A binder for the ribosome maturation factor RimM of Alphaproteobacteria faces a mixed surface of strands, loops and helices, where charged side chains, nonpolar groups and exposed backbone lie close together. Whatever it buries must be compensated for the loss of surrounding water.

The target sequence is: MANEHGKILVGKIVAPQGIRGDVRVQTFSEKPSDFQKFKVQSAKFKTDDFKFVRTVPNSSVIIAHISGIDDRTTAETLRGTELFIDRDTLPTLNGNEYYQADLIGFTVVRNGDTIGTVAGFQNFGAGDIIELGNGEYVSFIGADVDMEQKTIAVK

The starting design, a 94-residue minibinder, is: MDVKDSEDLIVLKELTGLTEEEILRLVRDLVKEAKKKKIKVLQAVYPFKKKGKPSALKLIVWKEKGKYYYDLTLLNDDGEEIYGFDGKIEEDDD

Predicted starting complex, target first:
Amino acid sequence: MANEHGKILVGKIVAPQGIRGDVRVQTFSEKPSDFQKFKVQSAKFKTDDFKFVRTVPNSSVIIAHISGIDDRTTAETLRGTELFIDRDTLPTLNGNEYYQADLIGFTVVRNGDTIGTVAGFQNFGAGDIIELGNGEYVSFIGADVDMEQKTIAVK
Amino acid sequence: MDVKDSEDLIVLKELTGLTEEEILRLVRDLVKEAKKKKIKVLQAVYPFKKKGKPSALKLIVWKEKGKYYYDLTLLNDDGEEIYGFDGKIEEDDD
Repeated sequence: MANEHGKILVGKIVAPQGIRGDVRVQTFSEKPSDFQKFKVQSAKFKTDDFKFVRTVPNSSVIIAHISGIDDRTTAETLRGTELFIDRDTLPTLNGNEYYQADLIGFTVVRNGDTIGTVAGFQNFGAGDIIELGNGEYVSFIGADVDMEQKTIAVK
Repeated sequence: MDVKDSEDLIVLKELTGLTEEEILRLVRDLVKEAKKKKIKVLQAVYPFKKKGKPSALKLIVWKEKGKYYYDLTLLNDDGEEIYGFDGKIEEDDD
């Protein structure tokens, strides 16, 4: 993926929230509350239309409202909508924080052995899970990321 | 325990086939546990079947500024979120 496009995938709309058009957003960042600062872009609405509402405690999900989307039926049509930010607007990351999108394609090693490459991430209630190119899942928890070598050492 | 009115639950009742009493009991019981154990954030997953297919409700309750809140999410058999809502728990001393 060429960084010259300047966009980072940061979340996806996954469900309606309530009956008045709010949506649940699965986030792909380490701090879901960063959506409060993001200038979120999508193919489905204008940047200024996205409004952060709240985090959900102990969850990677946030609640948002999209201007003009005021009922559940319309909110449902947004399911699957991918959410981006310009790379130039990224908040400064603390030390070992990373955006998941930047890790796609990294080599995954365990006990010195290459076990695959990062194809994606999953958050089925068990925290961060790496999906490898072969479809196998491994835990990202406690992993050591080397951005220079483009490797992830998992436990 | 008071949830403001049944309108907040209409869609969830339709999607799950559960009664309002069943849903509110889940919320009430988890809040009671959080109070008893003095836990600031507590969650639970309640499996059930809808039309023979596995489903679940994920409930998160938390305390903020002296009040309890909840987030309820319906999950399908693949663990995908179907619908959610949240609210505040309005309580007299129970």

All structures here, and all judgments of whether binding rises, falls or holds, come from computation rather than measurement. Each trial modifies the current lead, initially the starting design, and only improvements are carried forward. Residues belong to the binder unless assigned to the target.

## Trial 1

Asparagine in place of Asp8, asparagine in place of Tyr68 and valine in place of Asp86 are together predicted to favor binding. In helix 1, Asn8 gains a hydrogen bond to the backbone of target Ile19. Val86 gives up a hydrogen bond to target Gln17, and position 68 has no steady contact either way. Elsewhere, Glu7 and Glu64 gain salt bridges to target Arg20 and Arg54, respectively. No replacement can be credited alone, and all three enter the current lead.

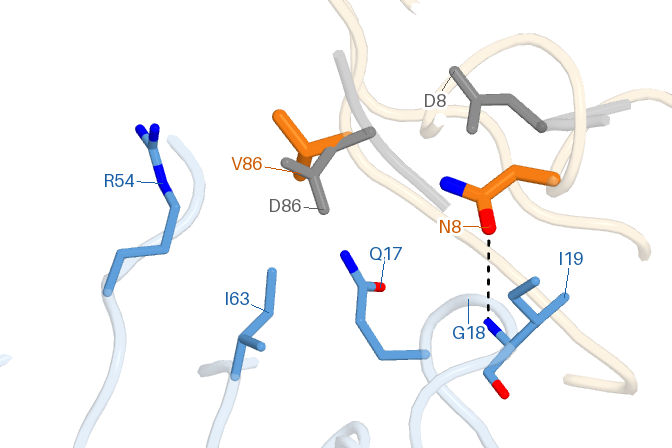
Valine in place of Asp86 and asparagine in place of Asp8 near target Gln17 and Ile19, with old side chains gray, new ones orange and target residues blue. Here and below, any dashes link polar atoms that lie close in one sampled model; some don't hold up in repeat predictions, and the text doesn't count them.

## Trial 2

With leucine in place of Val11, serine in place of Asp71 and glycine in place of Val86, modelled binding is far weaker than in the current lead. Leu11 keeps contact with target Arg72 but loses target Ile19. In strand 3, the short, neutral Ser71 forfeits a salt bridge to target Arg24 and packing against target Val56, plausibly a substantial cost.

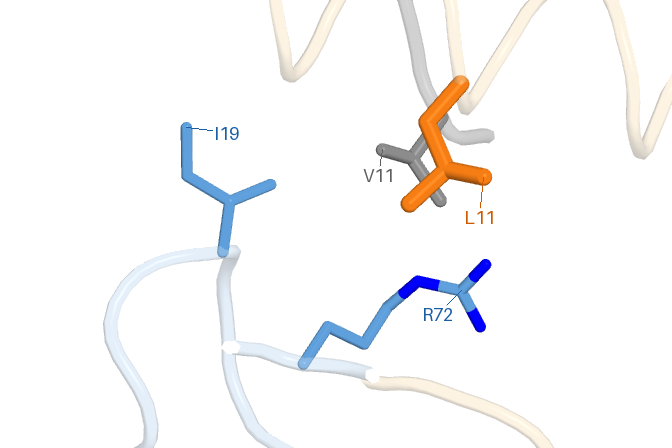
Leucine in place of Val11, beside target Ile19 and Arg72.

## Trial 3

Glutamine in place of Asn8, leucine in place of Tyr83 and alanine in place of Val86 give a weaker predicted binder. The longer Gln8 loses the hydrogen bond to target Ile19, while Leu83 in strand 4 shifts from target Gly18 to target Pro16. The Glu64 salt bridge also disappears.

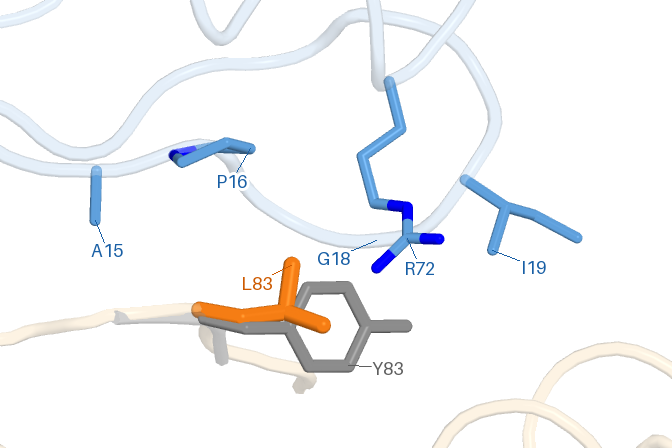
Leucine in place of Tyr83, near target Pro16, Gly18 and Arg72.

## Trial 4

With serine in place of Ile60, histidine in place of Trp62 and threonine in place of Phe85, engagement is expected to fade sharply. In strand 2, Trp62 covers target Val56 and Pro57, whereas the smaller histidine reaches only the proline. The other two positions had only marginal contacts, but their hydrophobic side chains may support the binder's fold.

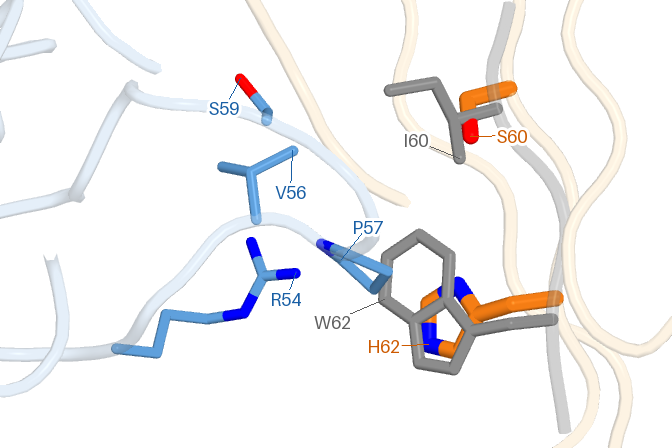
Histidine in place of Trp62 and serine in place of Ile60, near target Val56 and Pro57.

## Trial 5

Tyrosine in place of Val41 and aspartate in place of Trp62 are computed to be strongly unfavorable for binding. Loop residue 41 retains target Asn58 but loses target Pro57, and Asp62 loses target Val56. A carboxylate is probably poor cover for this nonpolar patch.

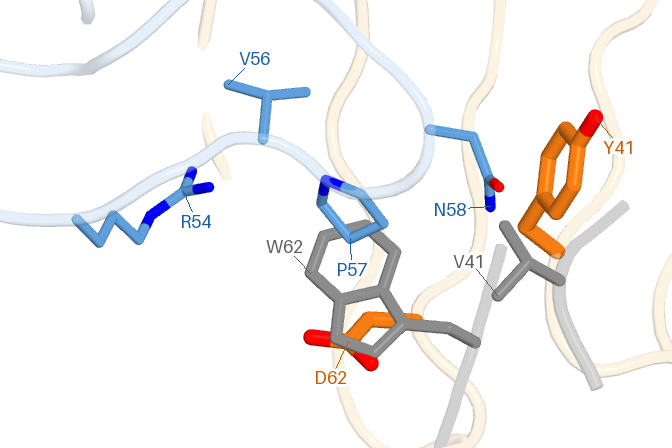
Tyrosine in place of Val41 and aspartate in place of Trp62, near target Val56, Pro57 and Asn58.

## Trial 6

With glutamate in place of Lys4 and serine in place of Lys13, predicted binding is stronger than in the current lead. Neither helix 1 lysine had a steady contact, and Ser13 has none. Glu4, however, lies against target Arg20 and forms a salt bridge with it, suggesting that the charge reversal drives the gain. Both replacements join the current lead.

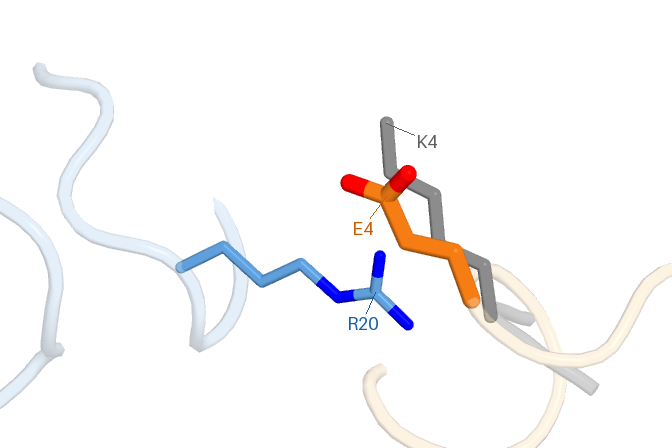
Glutamate in place of Lys4, beside target Arg20.

## Trial 7

Methionine in place of both Ala34 and Tyr69, with phenylalanine in place of Tyr83, gives a comparable predicted binder. Positions 34 and 69 make little or no contact. Phe83 preserves packing against target Gly18 and Arg72 and adds target Ile19, so the hydroxyl appears dispensable.

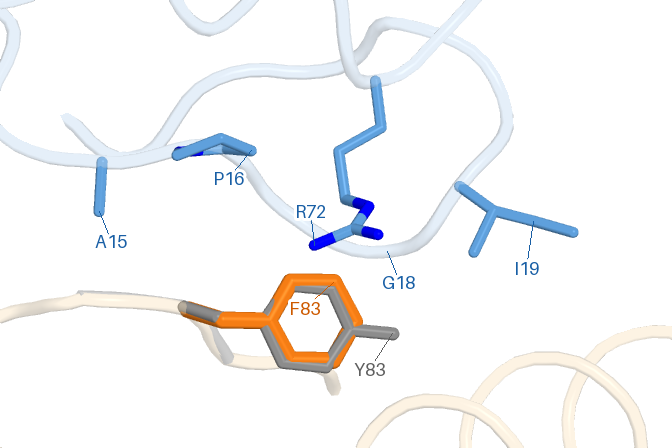
Phenylalanine in place of Tyr83, near target Gly18, Ile19 and Arg72.

## Trial 8

With glutamine in place of Asn8 and alanine in place of Glu64, engagement is expected to weaken. Gln8 rests against target Gly18 and Ile19 but again misses the backbone hydrogen bond, and Ala64 in strand 2 cannot pair with target Arg54. Either loss could be responsible.

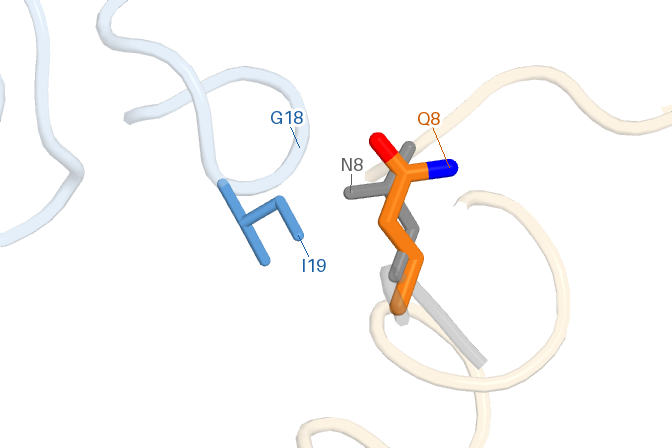
Glutamine in place of Asn8, beside target Gly18 and Ile19.

## Trial 9

Valine in place of Thr73 and phenylalanine in place of Tyr83 are predicted to be roughly neutral for binding. Valine resembles threonine in shape but cannot hydrogen-bond to target Arg24. That bond seems expendable, perhaps because Asp71 and Glu81 still pair with the arginine. Phe83 packs as in trial 7.

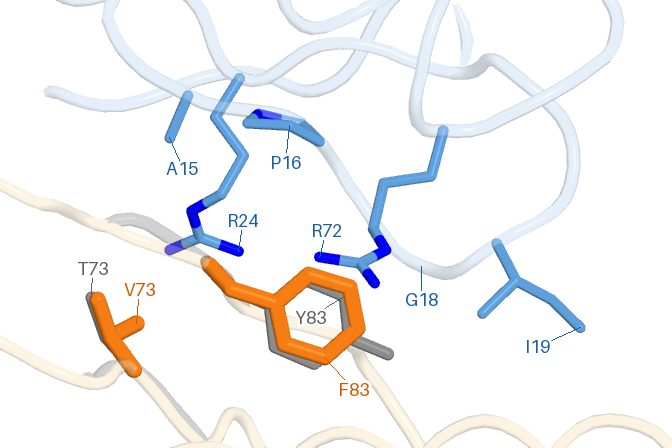
Phenylalanine in place of Tyr83 and valine in place of Thr73, near target Arg72 and Arg24.

## Trial 10

With methionine in place of Glu4 and leucine in place of both Ile82 and Gly84, computed binding is far weaker. No reliable complex emerges, so any explanation is tentative. In the current lead, the backbone of Gly84 hydrogen-bonds to that of target Pro16 and Gly18, a close approach that leucine could obstruct. Met4 also lacks the charge that paired with target Arg20.

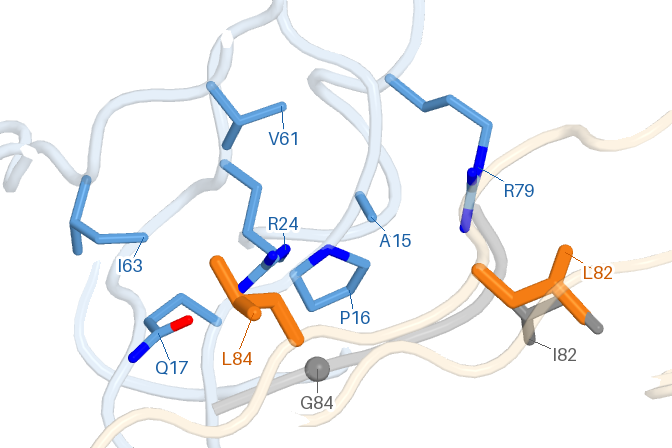
Leucine in place of Gly84 and Ile82, laid onto the earlier design's pose near target Pro16, Gln17 and Arg79.

## Trial 11

Asparagine in place of Asp71, leucine in place of Glu81 and arginine in place of Phe85 give a much weaker predicted binder. Its placement is uncertain, leaving the new contacts unknown. Removing both carboxylates that pair with target Arg24, while adding a positive charge nearby, probably spoils the electrostatic match.

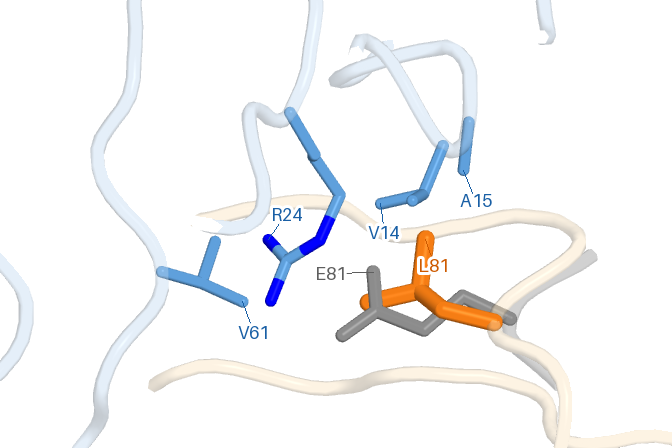
Leucine in place of Glu81, laid onto the earlier design's pose near target Val14 and Arg24.

## Trial 12

With aspartate in place of Asn8, valine in place of Thr73 and methionine in place of Phe85, engagement is expected to remain about steady. Asp8 keeps the hydrogen bond to target Ile19, so that bond does not require asparagine. It also gains a salt bridge to target Arg20 as Glu4 loses its own, possibly an even exchange. Val73 lies against target Arg24, and Met85 makes a backbone hydrogen bond to target Gln17.

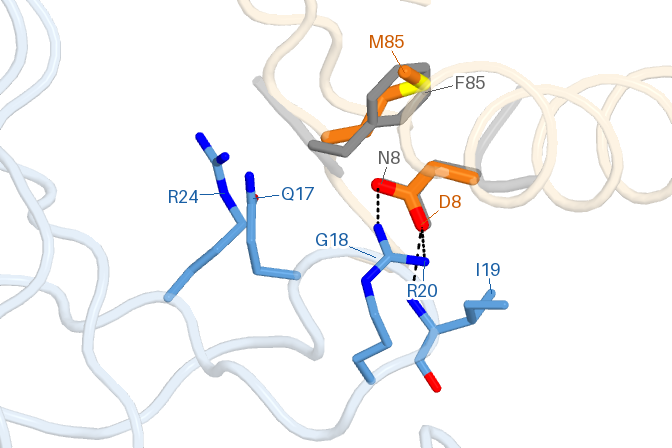
Aspartate in place of Asn8 and methionine in place of Phe85, near target Gln17, Ile19 and Arg20.

## Trial 13

Tryptophan in place of Glu4, aspartate in place of Thr73 and tyrosine in place of Phe85 are modelled as unfavorable for binding. Trp4 makes no lasting contact, abandoning target Arg20, and Asn8 and Val11 lose some packing. A new salt bridge from Asp73 to target Arg24 apparently cannot compensate.

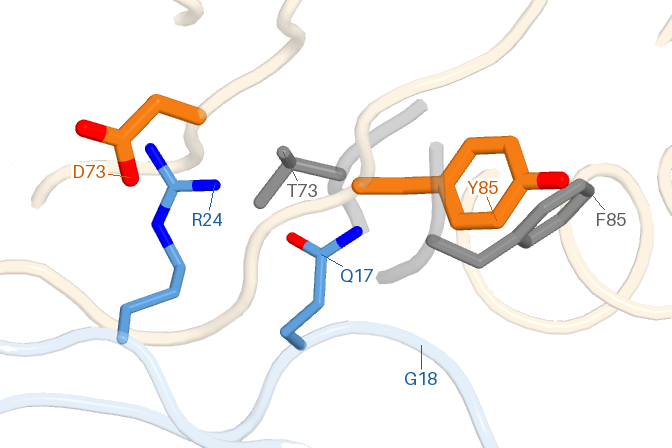
Tyrosine in place of Phe85 and aspartate in place of Thr73, near target Gln17 and Arg24.

## Trial 14

With threonine in place of Asp2 and valine in place of Thr73, predicted binding is about as strong as in the current lead. Position 2 stays out of the interface, and losing the Thr73 hydrogen bond to target Arg24 again appears to cost little.

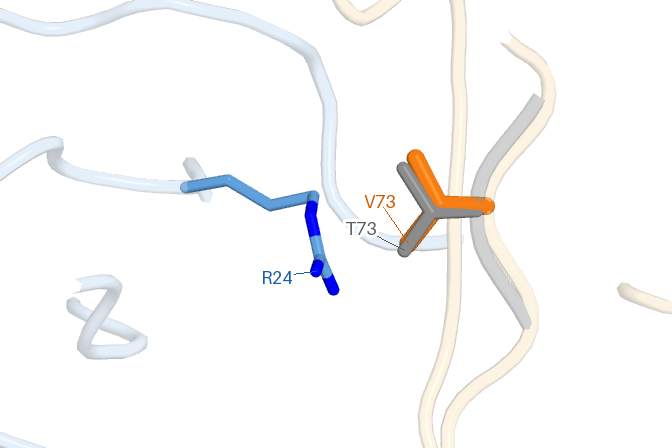
Valine in place of Thr73, beside target Arg24.

## Trial 15

Tyrosine in place of Trp62, aspartate in place of Glu64 and arginine in place of Glu81 give a far weaker computed binder. The complex cannot be modelled with confidence. Arg81 might repel target Arg24, while the smaller residues at 62 and 64 might fall short of target Val56 and Arg54.

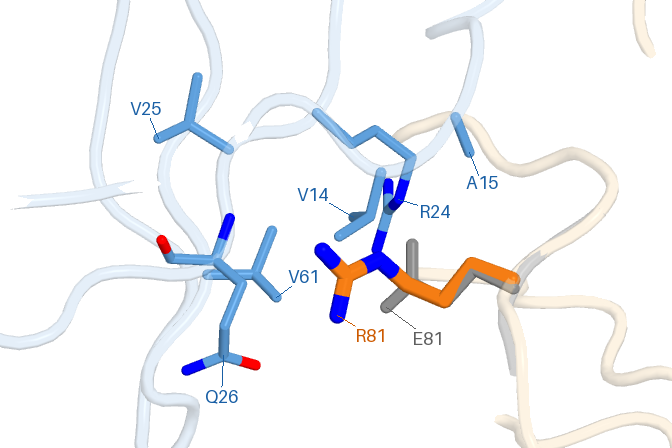
Arginine in place of Glu81, laid onto the earlier design's pose near target Val14 and Arg24.

## Trial 16

With lysine in place of Glu7, phenylalanine in place of Tyr69 and aspartate in place of Phe85, engagement is expected to decline. Lys7 still touches target Ile19 but cannot pair with target Arg20, and Asn8 loses its contacts. Positions 69 and 85 remain peripheral, pointing to the charge reversal as a likely cause.

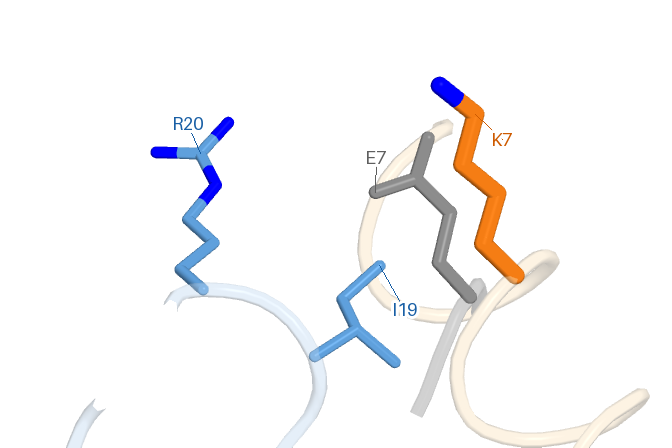
Lysine in place of Glu7, beside target Ile19 and Arg20.

## Trial 17

Lysine in place of Glu4, serine in place of Glu81 and leucine in place of Phe85 are predicted to be strongly unfavorable for binding. Lys4 loses target Arg20. Loop residue Ser81 keeps the backbone hydrogen bond to target Arg79 but loses target Val14 and Arg24. Removing salt bridges at both sites probably explains much of the decline.

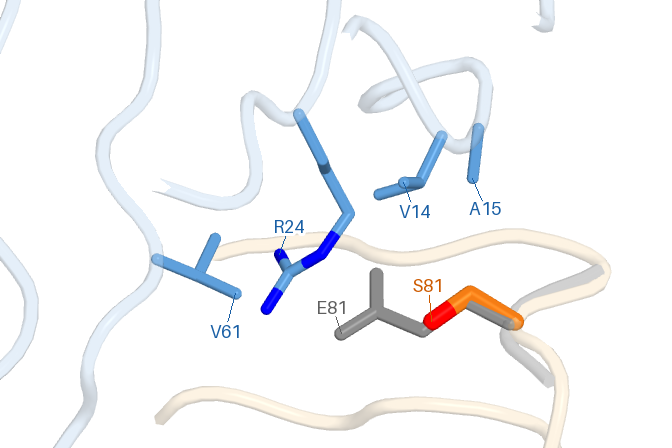
Serine in place of Glu81, near target Val14 and Arg24.

## Trial 18

With methionine in place of Leu15, leucine in place of Asp71 and glutamate in place of Phe85, modelled binding is far weaker. Position 15 still only grazes target Arg72, and Glu85 makes a backbone hydrogen bond to target Gln17. Leu71 lies against target Arg24 and Val56 without a salt bridge, suggesting that packing cannot substitute for charge here.

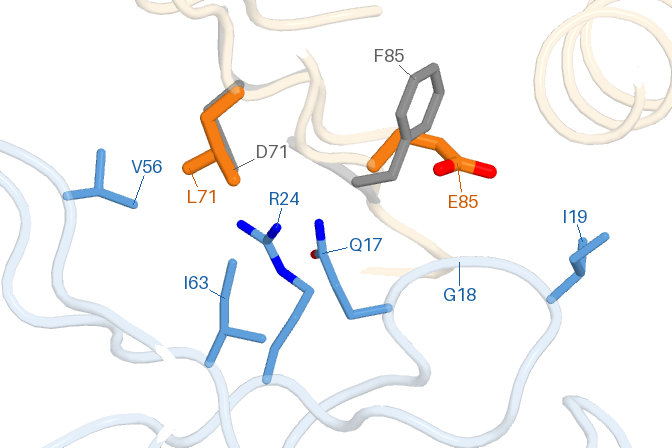
Leucine in place of Asp71 and glutamate in place of Phe85, near target Gln17, Arg24 and Val56.

## The resulting interface

The best design overall is that of trial 6, which carries Glu4, Asn8, Ser13, Asn68 and Val86. Its interface is confidently modelled, and it is predicted to bind better than the starting design.

Its sequence is: MDVEDSENLIVLSELTGLTEEEILRLVRDLVKEAKKKKIKVLQAVYPFKKKGKPSALKLIVWKEKGKNYYDLTLLNDDGEEIYGFVGKIEEDDD

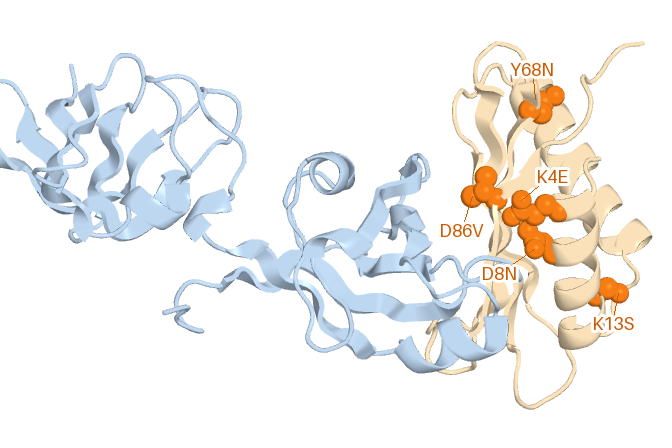
The final complex, with the target pale blue, the binder pale orange and side chains that differ from the start as orange spheres.

Although grouped replacements leave individual contributions uncertain, the predictions favor acidic side chains facing the target's arginines: Glu4 and Glu7 at target Arg20, Asp71 and Glu81 at target Arg24, and Glu64 at target Arg54. They also favor nonpolar cover, with Trp62 and Val41 around target Pro57, Val11 against target Ile19, and tyrosine or phenylalanine at 83. Asparagine or aspartate at 8 and glycine at 84 suit the target's exposed backbone, while position 73 accepts threonine or valine. The predictions argue against neutralizing or reversing those acidic residues, shrinking Trp62, lengthening residue 8 or adding bulk at Gly84.